# Side-chain replacements in a nanobody designed against a YcfA family protein

The target was an archaeal YcfA family protein.

Target sequence: MWTALSKIPLLSALKVIKTLSAFGYEPIRRTGSHIHLLHPETKRLVTVQNHPGIAIGTLISILIQADIERKDFLSHLK

Starting nanobody, numbered sequentially along the chain: EVQLVESGGGLVQPGRSLTLSCAASGFTISNDVMGWYRQAPGKQRELVAAIGGSRTAYADSVKGRFTISRDNAKNSIYLQMNSLRPEDTALYYCARLDSETVSDEDLVWGQGTQVTVSS

The predicted pose of the binder on its target:
Amino acid sequence: MWTALSKIPLLSALKVIKTLSAFGYEPIRRTGSHIHLLHPETKRLVTVQNHPGIAIGTLISILIQADIERKDFLSHLK
Amino acid sequence: EVQLVESGGGLVQPGRSLTLSCAASGFTISNDVMGWYRQAPGKQRELVAAIGGSRTAYADSVKGRFTISRDNAKNSIYLQMNSLRPEDTALYYCARLDSETVSDEDLVWGQGTQVTVSS
């Protein structure tokens, strides 16, 4: 599967977390600057550090760990 | 100690191919997201490709030409680079990607492997 990294805008952690909620992820705990999200059905856990500018590599890691297609994630950005 | 050792770089003509290798030690790559970065002279490091689970991701500039792969038995990742162009000239690094990392500067970086594409 070929996907385009350069088409991903620079996102804040808050934007990422809000978008992840559309895929069923719920914030369940905060540890310092780290926000932990759980998908209650799949039991997947994703941790996002609260920062205004998420590095592209970090975002890719988040999406891979969350099992979310980049195309689908991008379609839910507002 | 976590270490990543890149190899396989070289000087090649445009249109040729190279395969880069990255051997990991100090951790098992099978459950991690791994990536290849590159840094051209005077430019910042950029993510080129990433792999984790069944998913891969590529920068637009390399889409269709580069392929990332993983061999869990050898604890290694690879980058097959086809149809190389002069703009692919860079020092190539592998890295373990972390969803909690704020900046790429916080990743563990090795020496890298140089790829030079020139006529």
């Amino acid at each position: 599967m070929w996907t385009a990294l350069s088409k991903i805008p620079l996102l804040s952690a808050l934007k990422v977390i809000k978008t992840l909620s559309a895929f069923g992820y719920e914030p369940i705990r905060r540890t310092g600057s780290h926000i932990h999200l759980l998908h209650p059905e799949t039991k997947r856990l994703v941790t996002v550090q609260n920062h205004p500018g998420i590095a592209i590599g970090t975002l890719i890691s988040i999406l891979i760990q969350a099992d979310i297609e980049r195309k689908d994630f991008l379609s839910h950005l507002k | 100690e976590v270490q990543l050792v890149e190899s396989g770089g070289g000087l090649v003509q445009p249109g040729r191919s190279l395969t880069l290798s990255c051997a990991a030690s100090g951790f098992t790559i099978s459950n991690d997201v791994m990536g290849w970065y590159r840094q051209a002279p005077g430019k910042q490091r950029e993510l080129v490709a990433a792999i984790g689970g069944s998913r891969t991701a590529y920068a637009d500039s390399v889409k269709g030409r580069f392929t990332i792969s993983r061999d869990n038995a050898k604890n290694s990742i690879y980058l097959q680079m086809n149809s190389l162009r002069p703009e692919d000239t860079a020092l190539y690094y592998c890295a373990r990607l972390d969803s909690e990392t704020v900046s790429d500067e916080d990743l563990v970086w090795g020496q890298g492997t140089q790829v030079t594409v020139s006529s």

All structures and outcomes described here were predicted computationally, and none was checked by experiment.

## CDR3 beside target G57

Trial 1 made the replacement L107F in CDR3 of the starting binder. With it, the binder ranked far above the start in predicted binding. L107 had made no steady contact with the target, whereas F107 rested against target G57. Glycine has no side chain, so it leaves an exposed patch of helix that a flat aromatic ring can plausibly cover.

Elsewhere in the loop, binder V102 gained a backbone-to-backbone hydrogen bond with target A55, binder E100 bonded to target H34 through its backbone instead of its side chain, and binder S99 lost a hydrogen bond to the backbone of target T47. This variant became the running best.

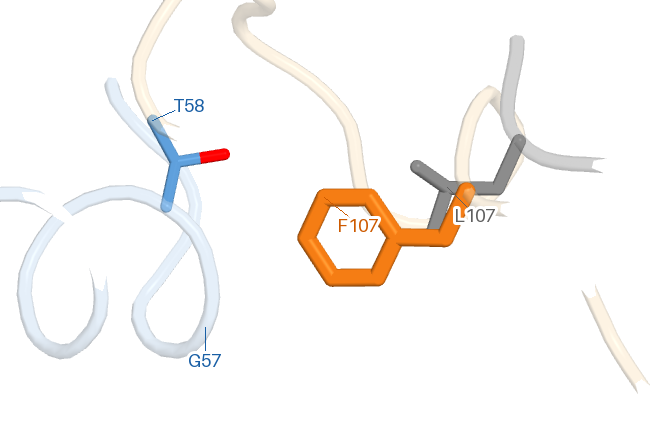
L107F is shown near target G57 and T58, with the old side chain in gray, the new one in orange and the target residues in blue. Throughout, dashed lines are the polar contacts of just the one model drawn; the text counts only contacts that most of the models share.

Trial 2 tested D104E, and the mutant was expected to bind more tightly than the running best. Binder D104 had only grazed target A55. E104 packed against both A55 and G57 and formed a hydrogen bond to the G57 backbone, while binder L97 gained a backbone hydrogen bond to target S61. Glutamate carries the same charge as aspartate with one more methylene group, so the gain probably came from reach. D104E was carried forward with L107F.

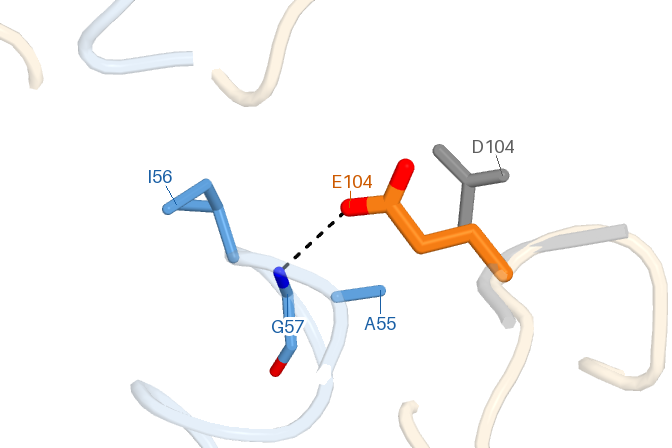
D104E is shown beside target A55, I56 and G57.

## CDR3 and CDR2 along the target helix

Trial 3 introduced S99H in CDR3, and with this replacement included, the binder was predicted to track the running best closely. Binder S99 had lain against target S61 and I62, hydrogen bonding to S61 through its backbone and to target Q65 through its side chain. Histidine kept the packing and the backbone bond, added packing against target T47 and Q65, and traded the Q65 hydrogen bond for one to the T47 backbone. Binder T101, meanwhile, lost its backbone bond to target T58. Gains and losses apparently balanced, and S99 was retained.

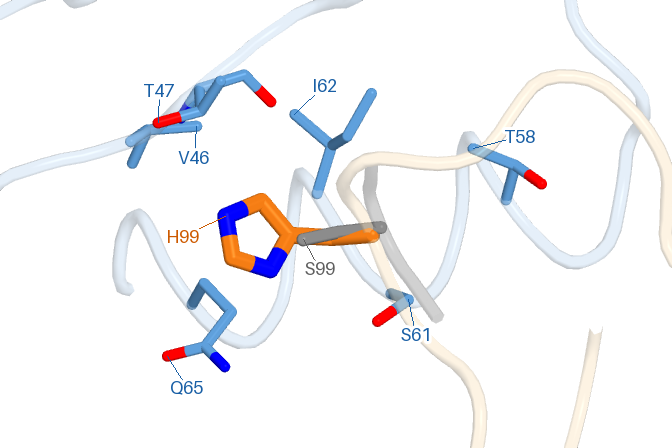
S99H is shown among target V46, T47, T58, S61, I62 and Q65.

In trial 4, swapping in G52L in CDR2 left a much weaker predicted binder. Binder G52 had made only glancing contact with target I64, whereas leucine pressed against I64 and Q65 on the helix. The cost appeared at binder R55, which lost its salt bridge with target D67 and its packing against target I68 and E69. It bonded instead to the backbones of I64 and Q65 and came close to the like charge of target R44. The added bulk probably displaced the arginine from a favorable acidic site, so extra contact at one position came at a neighbor's expense. Glycine stayed.

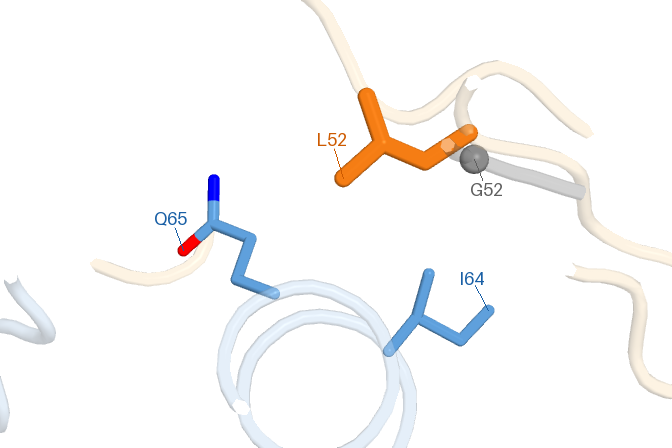
G52L is shown next to target I64 and Q65.

Trial 5 examined T101A in CDR3, which seemed to help predicted binding. Both threonine and alanine made a backbone hydrogen bond to target T58, so the position's own contacts did not explain the gain. Nearby, binder E100 went back to bonding with target H34 through its side chain rather than its backbone, and binder V102 lost its backbone bond with target A55. A small side chain may have let the loop settle more comfortably. T101A joined D104E and L107F in the running best.

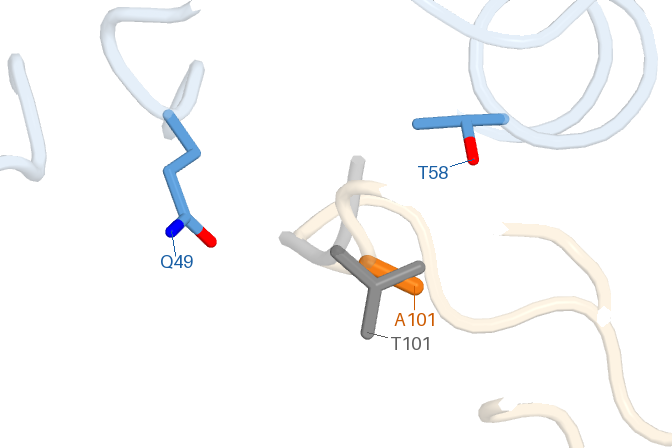
T101A is shown with target Q49 and T58.

## CDR2 near target R70

Trial 6 tried Y58L, and the upshot was that predicted binding was essentially unaffected. Binder Y58 had hydrogen bonded to target R70 through its backbone, while L58 only brushed that residue. Neither the aromatic ring nor this bond appeared to contribute much, and the running best kept its tyrosine.

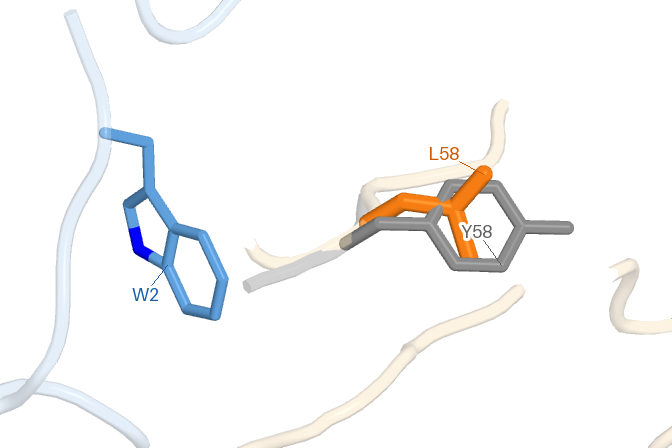
Y58L is shown with target W2.

## CDR3 across the target helix and strands

Trial 7 made the replacement S99A, with which the binder ranked alongside the running best in predicted binding. Alanine preserved the backbone hydrogen bond to target S61 and the packing against target S61 and I62. Lacking a hydroxyl, it gave up the hydrogen bond to target Q65, which was therefore probably dispensable. Polar groups must shed water to pair with each other, so an interface hydrogen bond can bring little net benefit. The replacement was not carried forward.

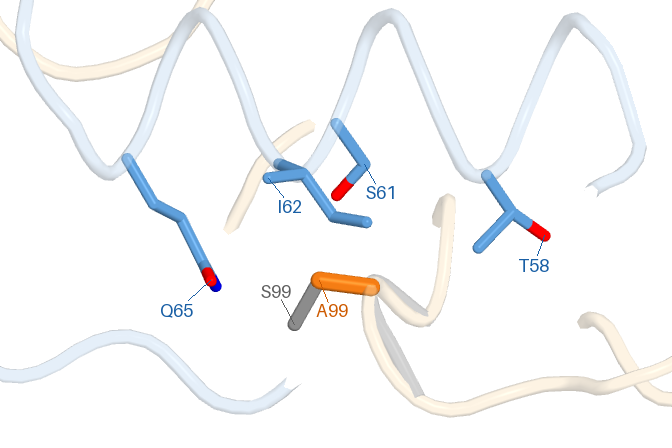
S99A is shown near target T58, S61, I62 and Q65.

Trial 8 tested S99D, and this mutant was expected to bind far less tightly than the running best. Aspartate lay against target S61, I62 and Q65 and still hydrogen bonded to Q65. However, the backbone bond to S61, which serine, histidine and alanine had all made, was gone, as was the bond from binder E100 to target H34. Size alone was an unlikely cause, since the larger histidine had been tolerated. More plausibly, a partly buried negative charge next to the acidic E100 was costly and disturbed the loop. S99 stayed.

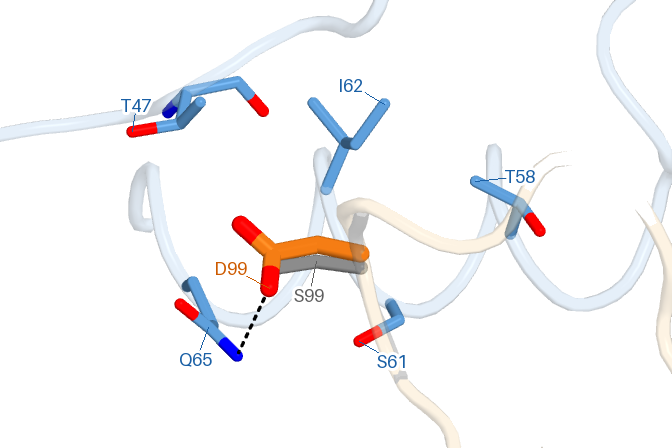
S99D is shown among target T47, T58, S61, I62 and Q65.

Trial 9 introduced F107T, and a binder carrying it was predicted to underperform the running best by a wide margin. Where phenylalanine had covered target G57, threonine found no lasting contact. The losses spread across the interface: binder E104 no longer packed against target A55, binder R55 left target I68, and binder Y58 lost its backbone bond to target R70. This suggested that the ring helped to seat the whole nanobody, a role that a short polar side chain could not fill. F107 was kept.

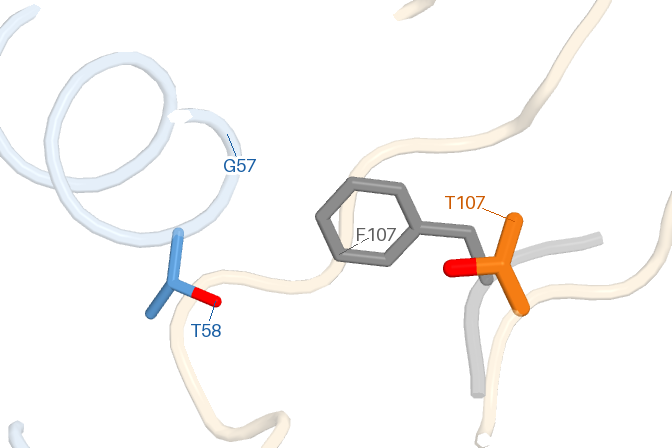
F107T is shown beside target G57 and T58.

In trial 10, swapping in E100T left the binder about equally good in the prediction. Binder E100 had packed against the target strand residues H34 and T47 and hydrogen bonded to H34. Threonine kept both packing contacts without the bond. The position thus seemed to need neither a negative charge nor that hydrogen bond, and the running best was unchanged.

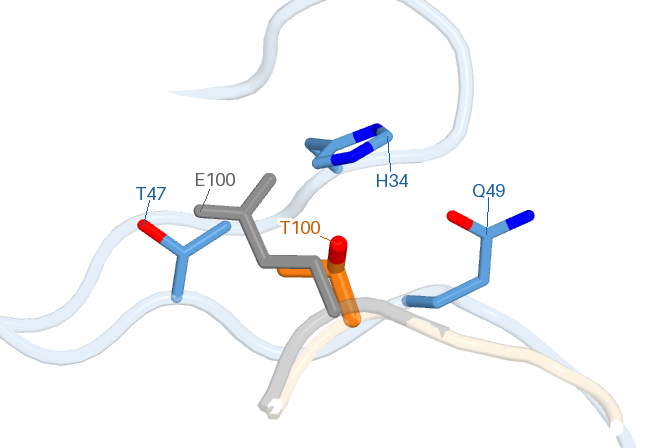
E100T is shown with target H34, T47 and Q49.

## Contacts with target R70 and G57

Trial 11 examined Y58I in CDR2, which seemed neutral for predicted binding. Like leucine, isoleucine lost the backbone hydrogen bond to target R70 and made only marginal contact there. Branching close to the backbone was evidently tolerated as well, strengthening the inference that this position contributed little. Y58 remained.

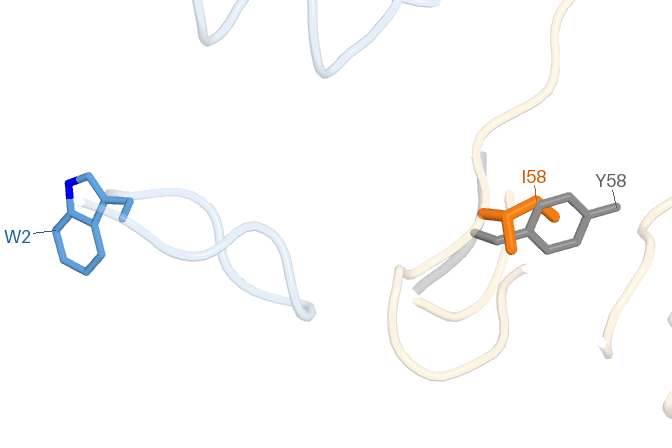
Y58I is shown with target W2.

Trial 12 tried F107S in CDR3, and the result was much poorer predicted binding. F107 had rested on target G57, but the serine variant could not be placed reliably on the target, so its contacts could not be read. Leucine, threonine and serine had now all fared far worse than phenylalanine. Because leucine is also hydrophobic, the comparison pointed to the size and flat face of the ring, beyond nonpolar character alone. The running best kept F107.

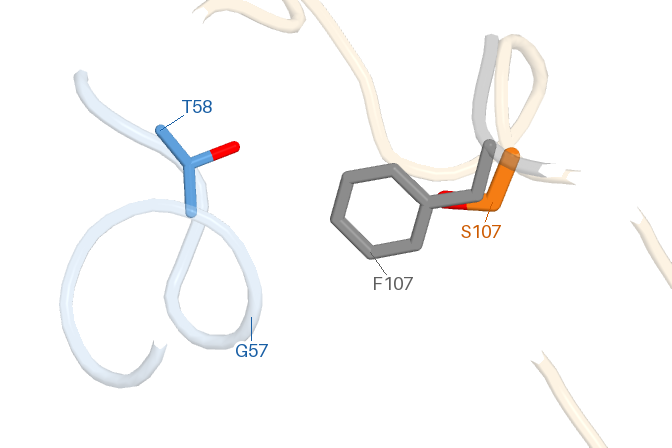
F107S is shown near target G57 and T58.

## CDR1 against the target helix

Trial 13 made the replacement V33L, with which the binder ranked far below the running best in predicted binding. Binder V33 had sat against target S61 and I64, about one helical turn apart. No trustworthy bound arrangement emerged for the leucine variant, so any explanation was tentative. Leucine is longer than valine and branches farther from the backbone, and it may not have fitted a snug space. Even a chemically conservative replacement can be disruptive where surfaces meet closely. Valine was retained.

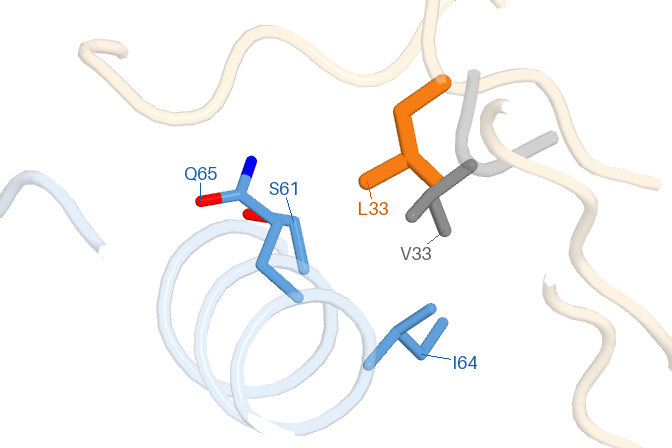
V33L is shown beside target S61, I64 and Q65.

## Side chains and backbone bonds in CDR3 and CDR2

Trial 14 tested V102G in CDR3, and the mutant was expected to bind less tightly than the running best. Valine had packed against target Q49 and H51, whereas glycine offered only a backbone hydrogen bond to Q49. Binder E104 also lost its packing against target G57, and binder E100 switched from a side-chain to a backbone bond with target H34. The new bonds apparently did not repay the lost packing, and glycine's flexibility may have made the loop costlier to order. V102 stayed.

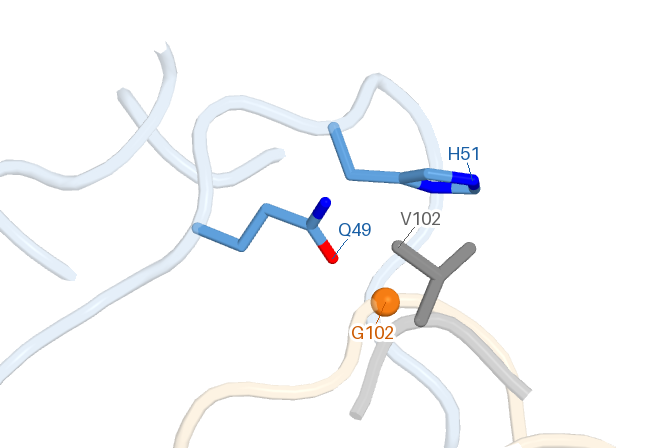
V102G is shown with target Q49 and H51.

Trial 15 introduced S99T, and with it included, the binder was predicted to fall short of the running best. Threonine touched target S61, I62 and Q65 but made neither of serine's hydrogen bonds. Binder L97 gained packing against S61, while binder Y58 lost its bond to target R70.

Across the variants at position 99, the two tolerated replacements, histidine and alanine, kept the backbone bond to target S61, and the two unfavorable ones, aspartate and threonine, lost it. Threonine's extra methyl group, close to the main chain, may have pushed that bond out of alignment. Serine was retained.

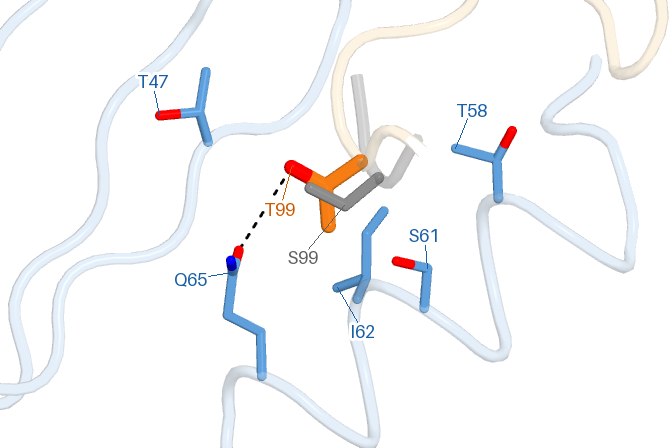
S99T is shown among target T47, T58, S61, I62 and Q65.

In trial 16, swapping in Y58Q in CDR2 left predicted binding about as strong as before. Glutamine, like tyrosine, made the backbone hydrogen bond to target R70, yet it fared much as leucine and isoleucine had without it. Aromatic, aliphatic and polar side chains therefore seemed interchangeable here, and the replacement was not adopted.

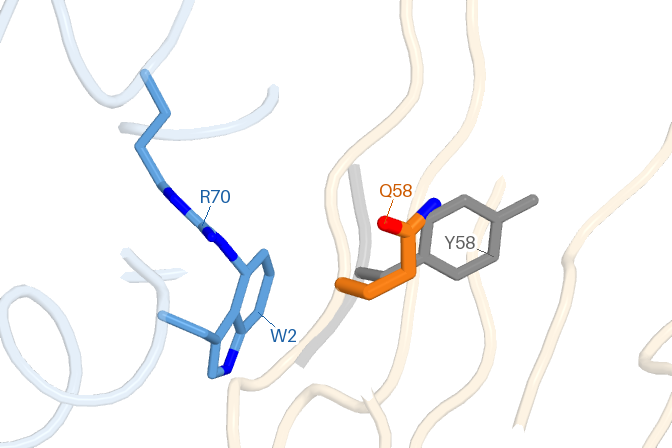
Y58Q is shown near target W2 and R70.

Trial 17 examined A101Q in CDR3, which seemed to hurt predicted binding. Glutamine kept alanine's backbone hydrogen bond to target T58 and added no contact. Binder E100 lost its bond to target H34, but E100T had given up that bond without penalty, so the contacts did not fully explain the decline. Since alanine outranked both threonine and glutamine, a small side chain probably suited this part of the loop. A101 was kept.

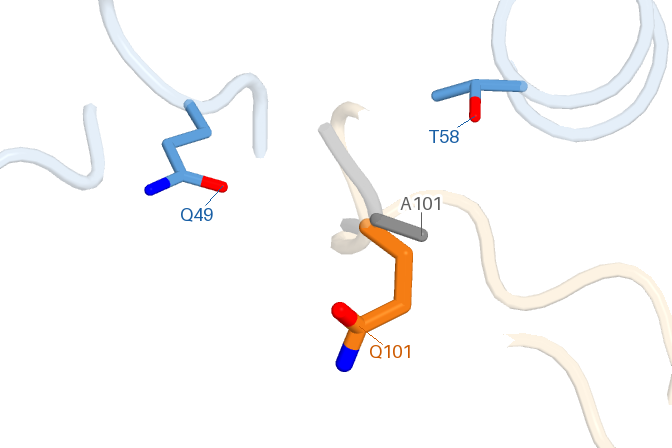
A101Q is shown beside target Q49 and T58.

## The interface as a whole

The best design overall was T101A+D104E+L107F. It ranked far above the start in predicted binding, and its interface was modelled with moderate confidence.

Final sequence: EVQLVESGGGLVQPGRSLTLSCAASGFTISNDVMGWYRQAPGKQRELVAAIGGSRTAYADSVKGRFTISRDNAKNSIYLQMNSLRPEDTALYYCARLDSEAVSEEDFVWGQGTQVTVSS

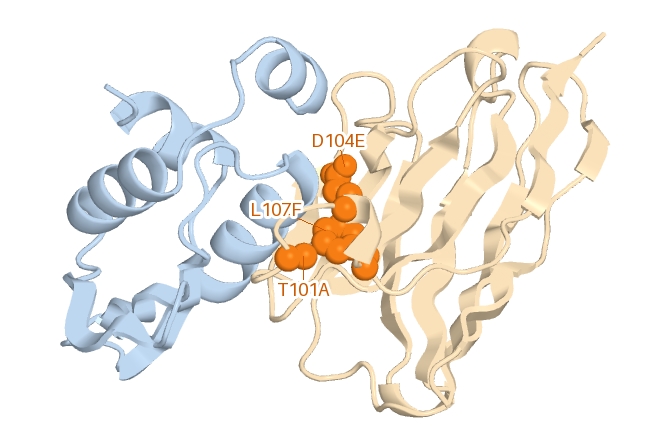
The whole final complex is shown with the target in pale blue, the binder in pale orange and the side chains of T101A+D104E+L107F as orange spheres.

The predictions favored a binder that fitted closely along the target helix from G57 to Q65. At the G57 end, they favored an aromatic phenylalanine at binder position 107 and a glutamate at 104, long enough to reach the target backbone. Farther along, they preferred a compact valine at binder position 33 and glycine at 52, which appeared to leave binder R55 free to pair with target D67 and E69. Within CDR3, alanine suited position 101, valine at 102 supplied packing against target Q49 and H51, and position 99 accepted serine, alanine or histidine, each of which preserved the backbone bond to target S61. Binder positions 58 and 100 tolerated every replacement tried.

The choices to avoid in the binder, according to these predictions, were smaller nonaromatic residues at 107, added bulk at 33, 52 or 101, aspartate or threonine at 99, and removal of the side chain at 102.